The target is a STAS/SEC14 domain-containing protein from Verrucomicrobiota, and the binder is a nanobody.

Target sequence: MPYKTEWRNRGVCWTYTGTVSGEDILKSNLDIYGDERFDDLKYQIVNLLEAEKIEVSERHMQKVAHLDAAAARTNKRVRVAVVAADKDARLLHELYVKHLSDGGWTSKLFDSIESAEAWVK

Starting nanobody, numbered sequentially along the chain: QVQLVESGGGLVQPGGSLRLSCAASGFTADPHLYNWYRQVPGQGLEWVTSIFPDGETLYADSVKGRFTVSRDNPKSTVSLQMNSLKPEDTGVYYCMAFRPGRRRSIHWGQGTQVTVSS

A model of the two together, with the target as the first chain:
């Protein structure tokens, strides 16, 4: 399992390593919907800086965005900070934002954990 | 009014099988994403499996190869076939559905108890 989930005060951070698939991103999101802390969640940090390879299809990115759009109707106003430097991750983030539109959550791309953490606070 | 009702839980010995069913009603639109979660005593809900509108299935590593999720869209039901059950599979199993385009998009059932014990 190439991701680690860390709960924070009103936040969650995923750190991905190795080869990251669309299934991994779907599973990591599905994991938190059953947690009681989800109802009070204000932010998510998606840390891809340690990922060696990102193999996510547009179809899976659409599914991730649809999951988040549905979750947003239950838990509104979550900030999603994606942390990545890789060109492929940036392109996938653009697709995610396109499919998330009208979902109620806000997503931004950052080059560093520090800048992401500053934005979600 | 949207409702999800689980059934099929029970007591079974290790190595046994159970088939859970989730009947969905009150849904009026597009195919839904259906999910099974389970509550292990003293913990939050653990994701078990999902089946997407396009038929793609995902499984938690702990159940992969032993559990099979399926859907019957004409009957608005989702089934979970659980084989080679282990004591670690004991818990309350909940059906959950994402319902697109509605004011509330996540719906939970009431749960059904599965107990795997000698």
């Amino acid at each position: 399992m190439p991701y680690k989930t860390e709960w924070r005060n009103r936040g969650v951070c995923w750190t991905y390593t190795g080869t990251v698939s669309g299934e991994d991103i779907l599973k990591s999101n599905l994991d938190i919907y059953g947690d009681e802390r989800f109802d009070d969640l204000k932010y998510q940090i998606v840390n891809l800086l340690e990922a060696e390879k990102i193999e996510v299809s547009e179809r899976h990115m659409q599914k991730v965005a649809h999951l988040d759009a549905a979750a947003a109707r239950t838990n509104k106003r979550v900030r999603v900070a994606v942390v990545a430097a890789d060109k492929d991750a940036r392109l996938l983030h653009e697709l995610y934002v396109k499919h998330l539109s009208d979902g109620g959550w806000t997503s931004k791309l950052f080059d560093s954990i520090e800048s992401a953490e500053a934005w979600v606070k | 009014q949207v409702q999800l009702v689980e059934s099929g839980g029970g007591l079974v010995q290790p190595g046994g099988s159970l088939r859970l069913s989730c009947a969905a009603s009150g849904f009026t639109a597009d195919p839904h994403l259906y999910n099974w979660y389970r509550q292990v005593p003293g913990q939050g809900l653990e994701w078990v499996t999902s089946i997407f509108p396009d038929g793609e299935t995902l499984y938690a590593d702990s159940v992969k190869g032993r559990f099979t999720v399926s859907r019957d869209n004409p009957k608005s039901t989702v089934s979970l076939q659980m084989n080679s059950l282990k004591p670690e599979d004991t818990g309350v199993y909940y059906c959950m559905a994402f319902r697109p385009g509605r004011r509330r998009s996540i719906h939970w059932g009431q749960g059904t108890q599965v107990t795997v014990s000698s």

The structures and effects described here are computed, not measured: likely, but unverified, predictions from a structural model.

Is binding gained or reduced with L58H, a mutation in CDR2 of the starting design?

Reduced, and by a large margin in the prediction. In the starting design, the binder's L58 rests against E23 and L26 on a helix of the target. With histidine there, the model no longer settles on a reliable placement of the nanobody, so no new contact can be described. A likely reason is that histidine is more polar than leucine and a poorer partner for the greasy side chain of L26. The starting design remains the running best.

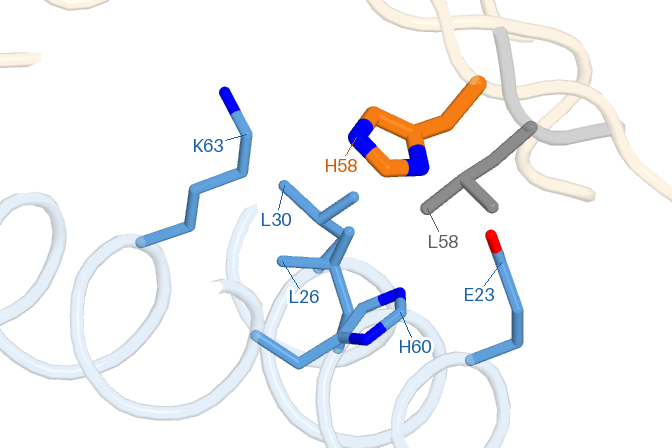
Close-up of L58H, with the old side chain in gray, the new one in orange and the target's E23, L26, L30, H60 and K63 in blue. Here and below, any dashes link polar atoms that lie close in one sampled model; the text follows the consensus of the predictions, so the two can differ.

State how the R102G substitution, in the binder's CDR3, alters the interaction between the binder and the target.

The interaction is predicted to be diminished, plainly though not drastically. R102 reaches the target through its backbone, which hydrogen-bonds to the target's R73. Glycine has a backbone too, yet the modelled contact disappears. Elsewhere, the binder's I106 gains a contact with the target's F38, while D54 no longer rests against R59. Glycine is the most flexible residue, so a looser loop may be part of the cost. The design is set aside.

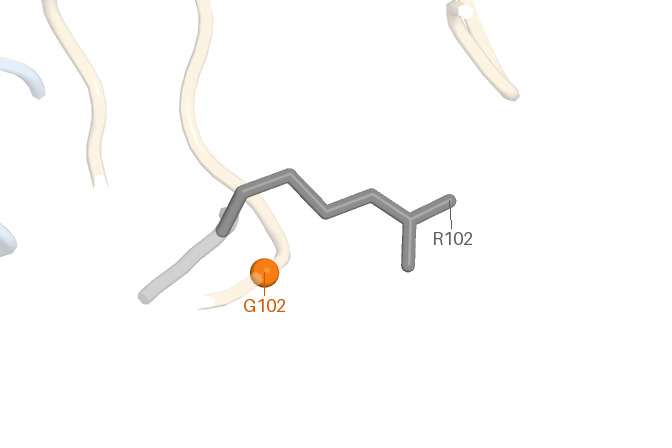
Close-up of R102G, with the old binder laid onto the new pose; no target residue is close enough to be drawn.

True or false: with M96I, in CDR3, the binder no longer binds the target as well as the running best.

True; it is predicted to bind far less well. The binder's M96 lies against Y33 of the target, and with isoleucine the model loses its confident view of the complex. Both side chains are greasy, so loss of hydrophobic character can't be the explanation. Shape may be: methionine is long and flexible, whereas isoleucine is branched and stiffer. The running best is unchanged.

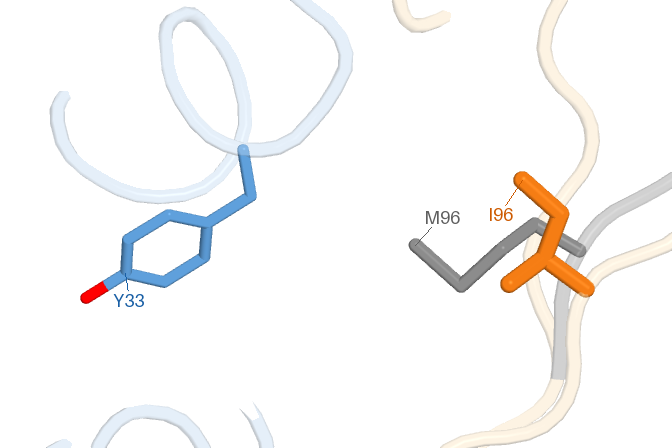
Close-up of M96I, with the target's Y33 drawn.

Is the L58S variant, changed in CDR2, a stronger binder?

No, it's predicted to be a much weaker binder. The position is the one that contacts the target's E23 and L26, and leucine fills it in the running best. Serine is smaller and polar, so it offers far less greasy surface to L26, which probably accounts for at least some of the loss. The modelled complex becomes too uncertain to show what serine touches, if anything. Leucine stays.

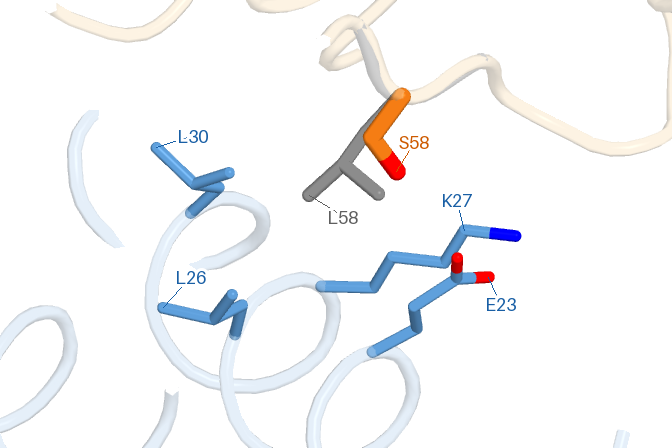
Close-up of L58S, with the variant laid onto the earlier design's pose and the target's E23, L26, K27 and L30 drawn.

Pick the right word for the F98Y variant's binding: stronger or weaker?

Weaker, according to the prediction, by a plain margin. F98 sits in CDR3, where its ring lies against the target's Y33, L67 and A70. Tyrosine keeps the ring and adds a hydroxyl. In the model its side chain hydrogen-bonds to the backbone of H66 and still touches A70, but the contacts with Y33 and L67 are gone, and the neighboring M96 loses its own contact with Y33. The new hydrogen bond apparently doesn't repay the lost greasy contact. Phenylalanine is kept.

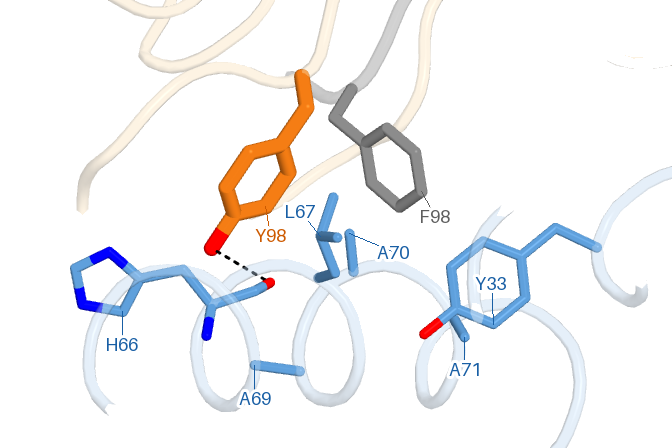
Close-up of F98Y, with the target's Y33, H66, L67, A69, A70 and A71 drawn.

Tell me whether the S50V variant, changed in CDR2, gains or loses affinity for the target.

It is predicted to lose affinity, plainly. S50 only grazes the target's L30, while valine settles firmly against it. That sounds like an improvement, but the binder's D54 gives up its packing against R59 in the same model. One possible reading is that the bulkier side chain has little room here and disturbs its surroundings. A new contact isn't automatically a better interface, and serine remains in the running best.

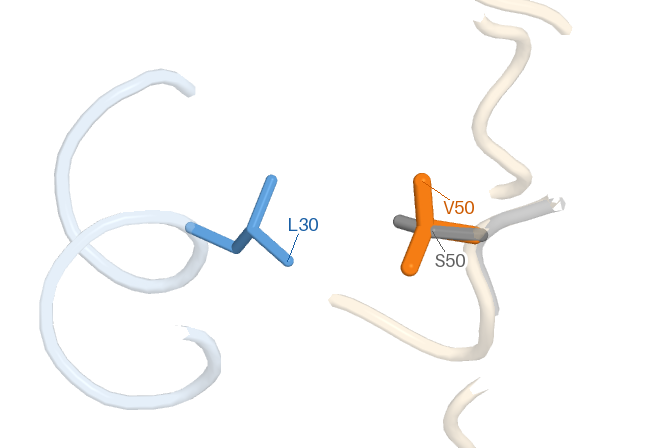
Close-up of S50V, with the target's L30 drawn.

Is binding gained or reduced with S50T, at that same CDR2 position?

Reduced, with a large predicted loss. Threonine keeps serine's hydroxyl and adds just one methyl group, yet the light touch on the target's L30 gives way to a complex the model can't place with confidence. Added size is what threonine and valine share at this position, so a tight fit is a reasonable guess, although the contacts don't prove it. The running best keeps its serine.

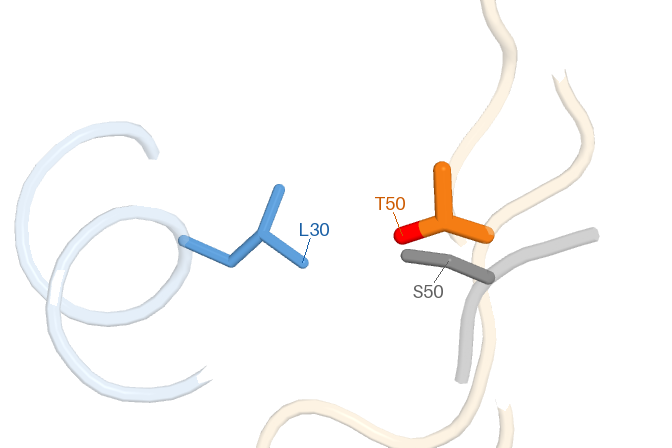
Close-up of S50T, with the target's L30 drawn.

State how the E56K substitution, in CDR2, alters the interaction between the binder and the target.

The interaction is predicted to be greatly diminished. The binder's E56 forms a salt bridge with K63 of the target and a hydrogen bond with H60, even though it also lies near the target's E23, which carries the same negative charge. Lysine might have suited E23, but it puts a positive charge close to K63, where repulsion probably replaces attraction. The model no longer gives a trustworthy arrangement of the two proteins. Glutamate is retained.

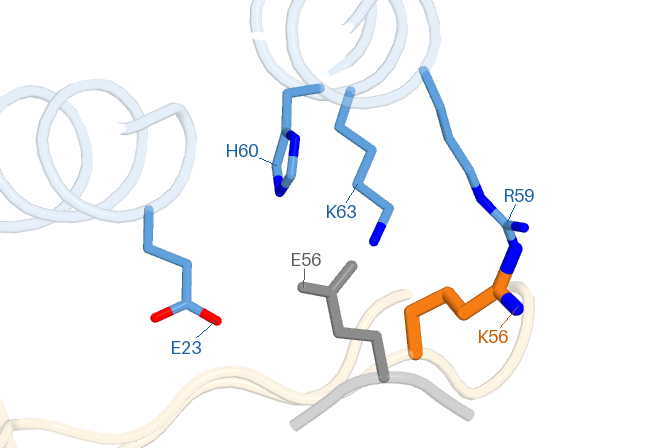
Close-up of E56K, with the target's E23, R59, H60 and K63 drawn.

True or false: with L58R, in CDR2, the binder no longer binds the target as well as the running best.

True; the predicted binding is far poorer. Arginine could in principle pair with the target's E23, one of the two residues that L58 touches. The model shows no such rescue, because it finds no dependable pose at all. The other neighbor, L26, is greasy, and exchanging leucine for a charged side chain likely sacrifices that hydrophobic contact. The running best still carries leucine.

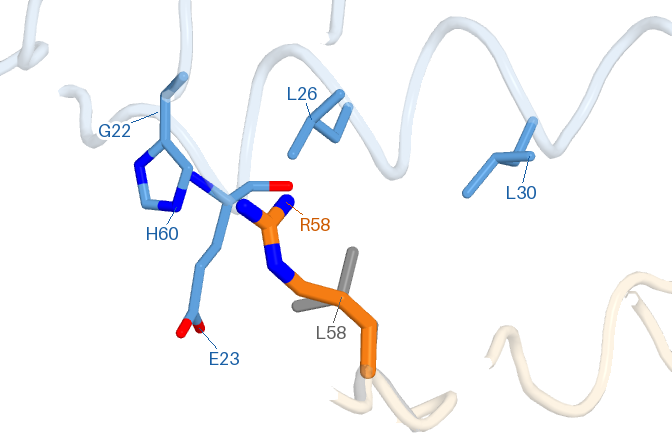
Close-up of L58R, with the variant laid onto the earlier design's pose and the target's G22, E23, L26, L30 and H60 drawn.

Is the D54Y variant, also changed in CDR2, a stronger binder?

No, it's predicted to be a much weaker binder. D54 faces two positively charged target residues, R59 and K63, and forms salt bridges with both, besides packing against R59. Tyrosine is large and aromatic but carries no negative charge, so it can't replace those salt bridges. That is the likeliest reason the modelled complex loses its definition. Aspartate stays in place.

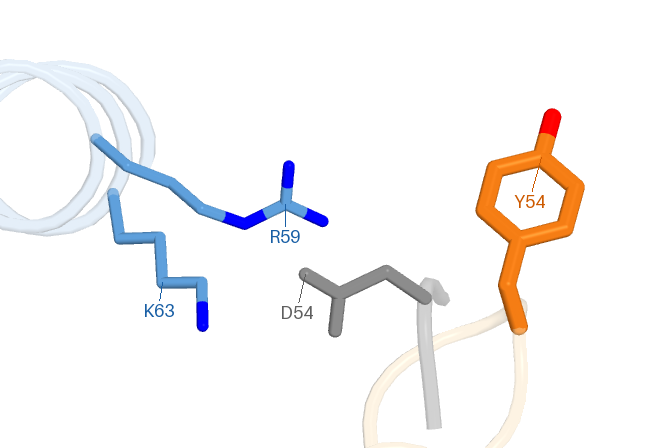
Close-up of D54Y, with the target's R59 and K63 drawn.

Pick the right word for the F52Q variant's binding: stronger or weaker?

Weaker, and the predicted drop is large. F52, in CDR2, spreads its ring over the target's L26 and K63. Glutamine is polar and has no ring, so it is probably a poor substitute against L26 in particular. No dependable contacts can be read from the variant's model. The running best keeps phenylalanine.

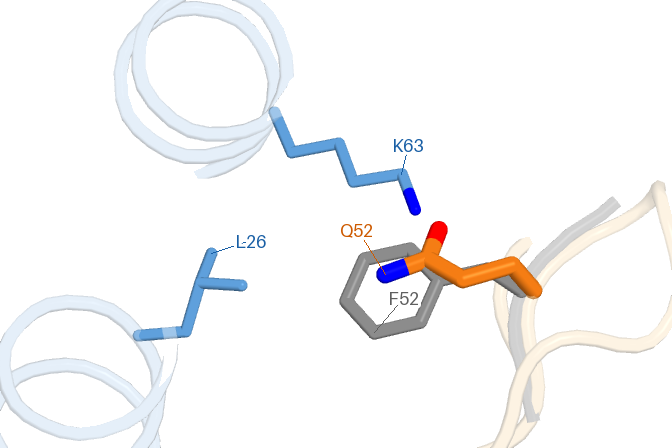
Close-up of F52Q, with the variant laid onto the earlier design's pose and the target's L26 and K63 drawn.

Tell me whether the N35V variant, changed in CDR1, gains or loses affinity for the target.

It is predicted to lose a great deal of affinity. N35 makes only fleeting contact with the target's L30, so a greasy valine might look like a natural partner for that leucine. The model instead fails to settle on a pose. So slight a contact doesn't explain so large a loss; asparagine may matter more within the nanobody than at the interface, but that is a guess. The design isn't carried forward.

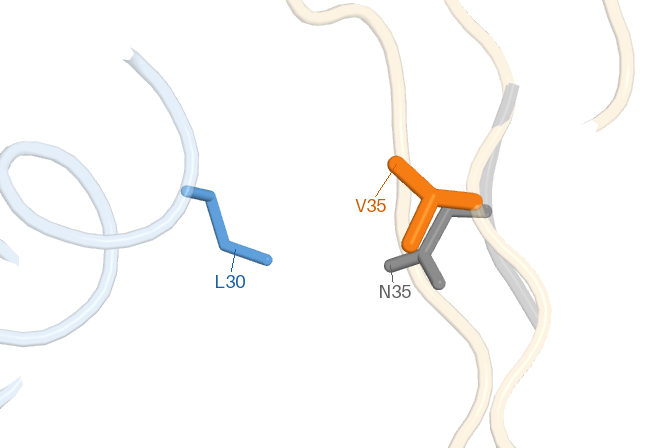
Close-up of N35V, with the target's L30 drawn.

Is binding gained or reduced with D54S, in CDR2?

Reduced, again by a large predicted margin. Serine is small and polar, where tyrosine at this position is big and aromatic, but the two share one feature: neither has aspartate's negative charge. The salt bridges to the target's R59 and K63 therefore can't form, which fits the outcome of both variants. The model offers no firm contacts for the serine. Aspartate remains.

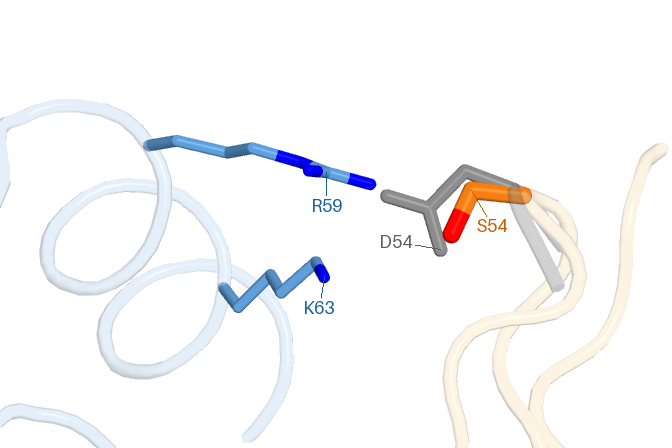
Close-up of D54S, with the variant laid onto the earlier design's pose and the target's R59 and K63 drawn.

State how the R104D substitution, in CDR3, alters the interaction between the binder and the target.

The interaction is predicted to be enhanced, by a plain margin. Neither the old arginine nor the new aspartate holds a steady contact with the target, so the contacts don't explain the gain. Charge offers a tentative reason: this stretch of CDR3 lies near the target's positively charged R73, and the mutation trades a positive charge for a negative one. The variant becomes the running best, and D104 is carried forward.

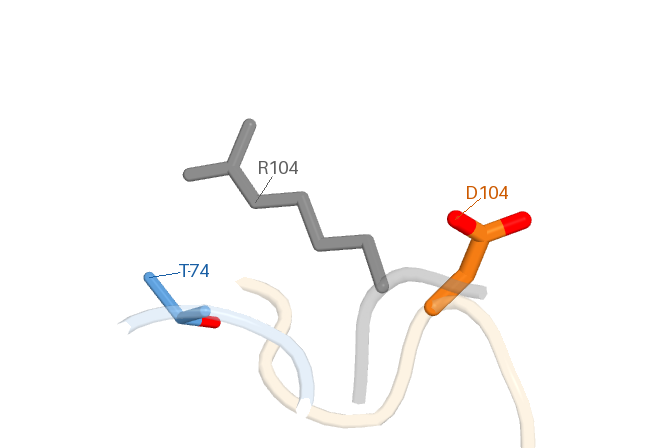
Close-up of R104D, with the target's T74 drawn.

True or false: with R102Y, added to the design that carries R104D, the binder no longer binds the target as well as the running best.

False; it is predicted to bind better. In the new running best, the CDR3 residue R102 just brushes the target's R73, and tyrosine gives up even that, leaving no steady contact. The contacts therefore don't account for the improvement. Removing a positive charge near R73 may help, but R102G removed it too and fared worse in the starting design, so charge alone isn't enough; tyrosine is also less flexible than glycine. R102Y joins R104D in the running best.

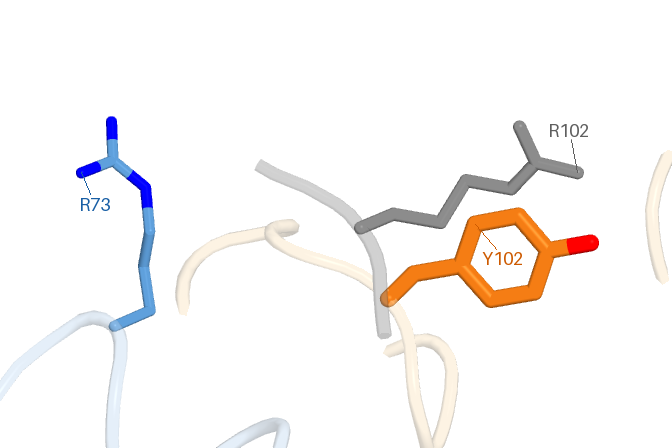
Close-up of R102Y, with the target's R73 drawn.

Is the E56L variant, changed in CDR2 of this updated design, a stronger binder?

No, it's predicted to be a weaker binder, by a plain margin. Leucine still rests against the target's K63, but it can't form the salt bridge with K63 or the hydrogen bond with H60 that E56 provides. It does remove the like charge beside the target's E23, evidently without enough benefit to compensate. Farther off, the binder's P100 loses its contact with H66. The loss of charge and polarity is the probable cause, and glutamate stays.

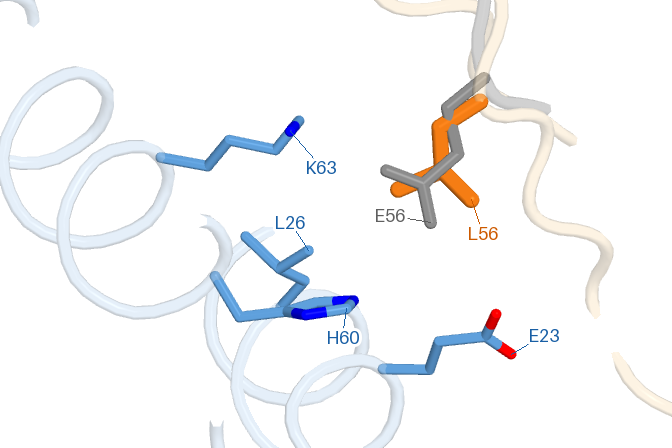
Close-up of E56L, with the target's E23, L26, H60 and K63 drawn.

Pick the right word for the R103D variant's binding, with R102Y and R104D already in place: stronger or weaker?

Stronger, according to the prediction, by a plain margin. Before the mutation, R103 in CDR3 hydrogen-bonds to the target's R73 through its backbone. Aspartate instead packs against R73 and forms a salt bridge with it. Opposite charges now meet where two arginines had faced each other, which is a likely source of the gain. The mutation is carried forward.

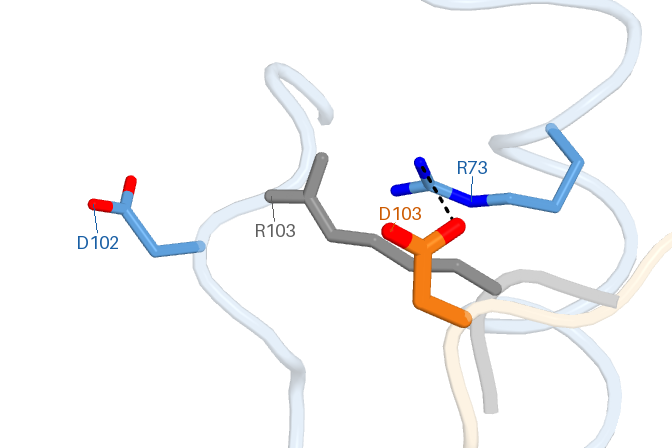
Close-up of R103D, with the target's R73 and D102 drawn.

The overall best is therefore the design carrying R102Y + R103D + R104D, and it is predicted to bind far better than the starting design.

Final nanobody: QVQLVESGGGLVQPGGSLRLSCAASGFTADPHLYNWYRQVPGQGLEWVTSIFPDGETLYADSVKGRFTVSRDNPKSTVSLQMNSLKPEDTGVYYCMAFRPGYDDSIHWGQGTQVTVSS

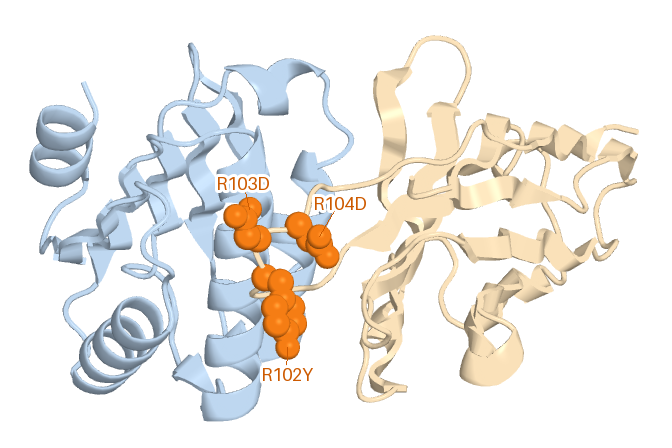
The whole final complex, with the target in pale blue, the binder in pale orange and the side chains that differ from the start as orange spheres.

What does this target want from a binder? The predictions favor a CDR2 that combines greasy and acidic side chains. Position 58 wants leucine against the target's E23 and L26; histidine, serine and arginine all cost dearly. Position 52 favors phenylalanine over L26 and K63, and polar glutamine is a poor replacement. Positions 54 and 56 want negative charge facing R59 and K63: tyrosine or serine at 54, and lysine or leucine at 56, all weaken the prediction. Position 50 seems to want something as small as serine, and N35 in CDR1 is best left alone, for reasons the contacts don't reveal.

In CDR3, methionine at 96 and phenylalanine at 98 suit the greasy patch around Y33, L67 and A70. Isoleucine at 96 is a poor swap, and so is the extra hydroxyl of tyrosine at 98. Nearer R73, the predictions favor replacing the binder's arginines. Aspartate at 103 has the clearest rationale, a salt bridge with R73, though it was modelled only with the other two changes present. Aspartate at 104 and tyrosine at 102 also help, without a contact to explain why, while glycine at 102 is best avoided, at least in the starting design.

The framework contributes as well: Y37, L45 and W47 lie along L30, G34 and K27, and D61 forms a salt bridge with K27. None of these was varied, so their importance is inferred from contacts alone. The broad lesson is to match acidic side chains to the target's positive ones, keep greasy side chains on its greasy patches, and not to assume that an added contact means stronger predicted binding.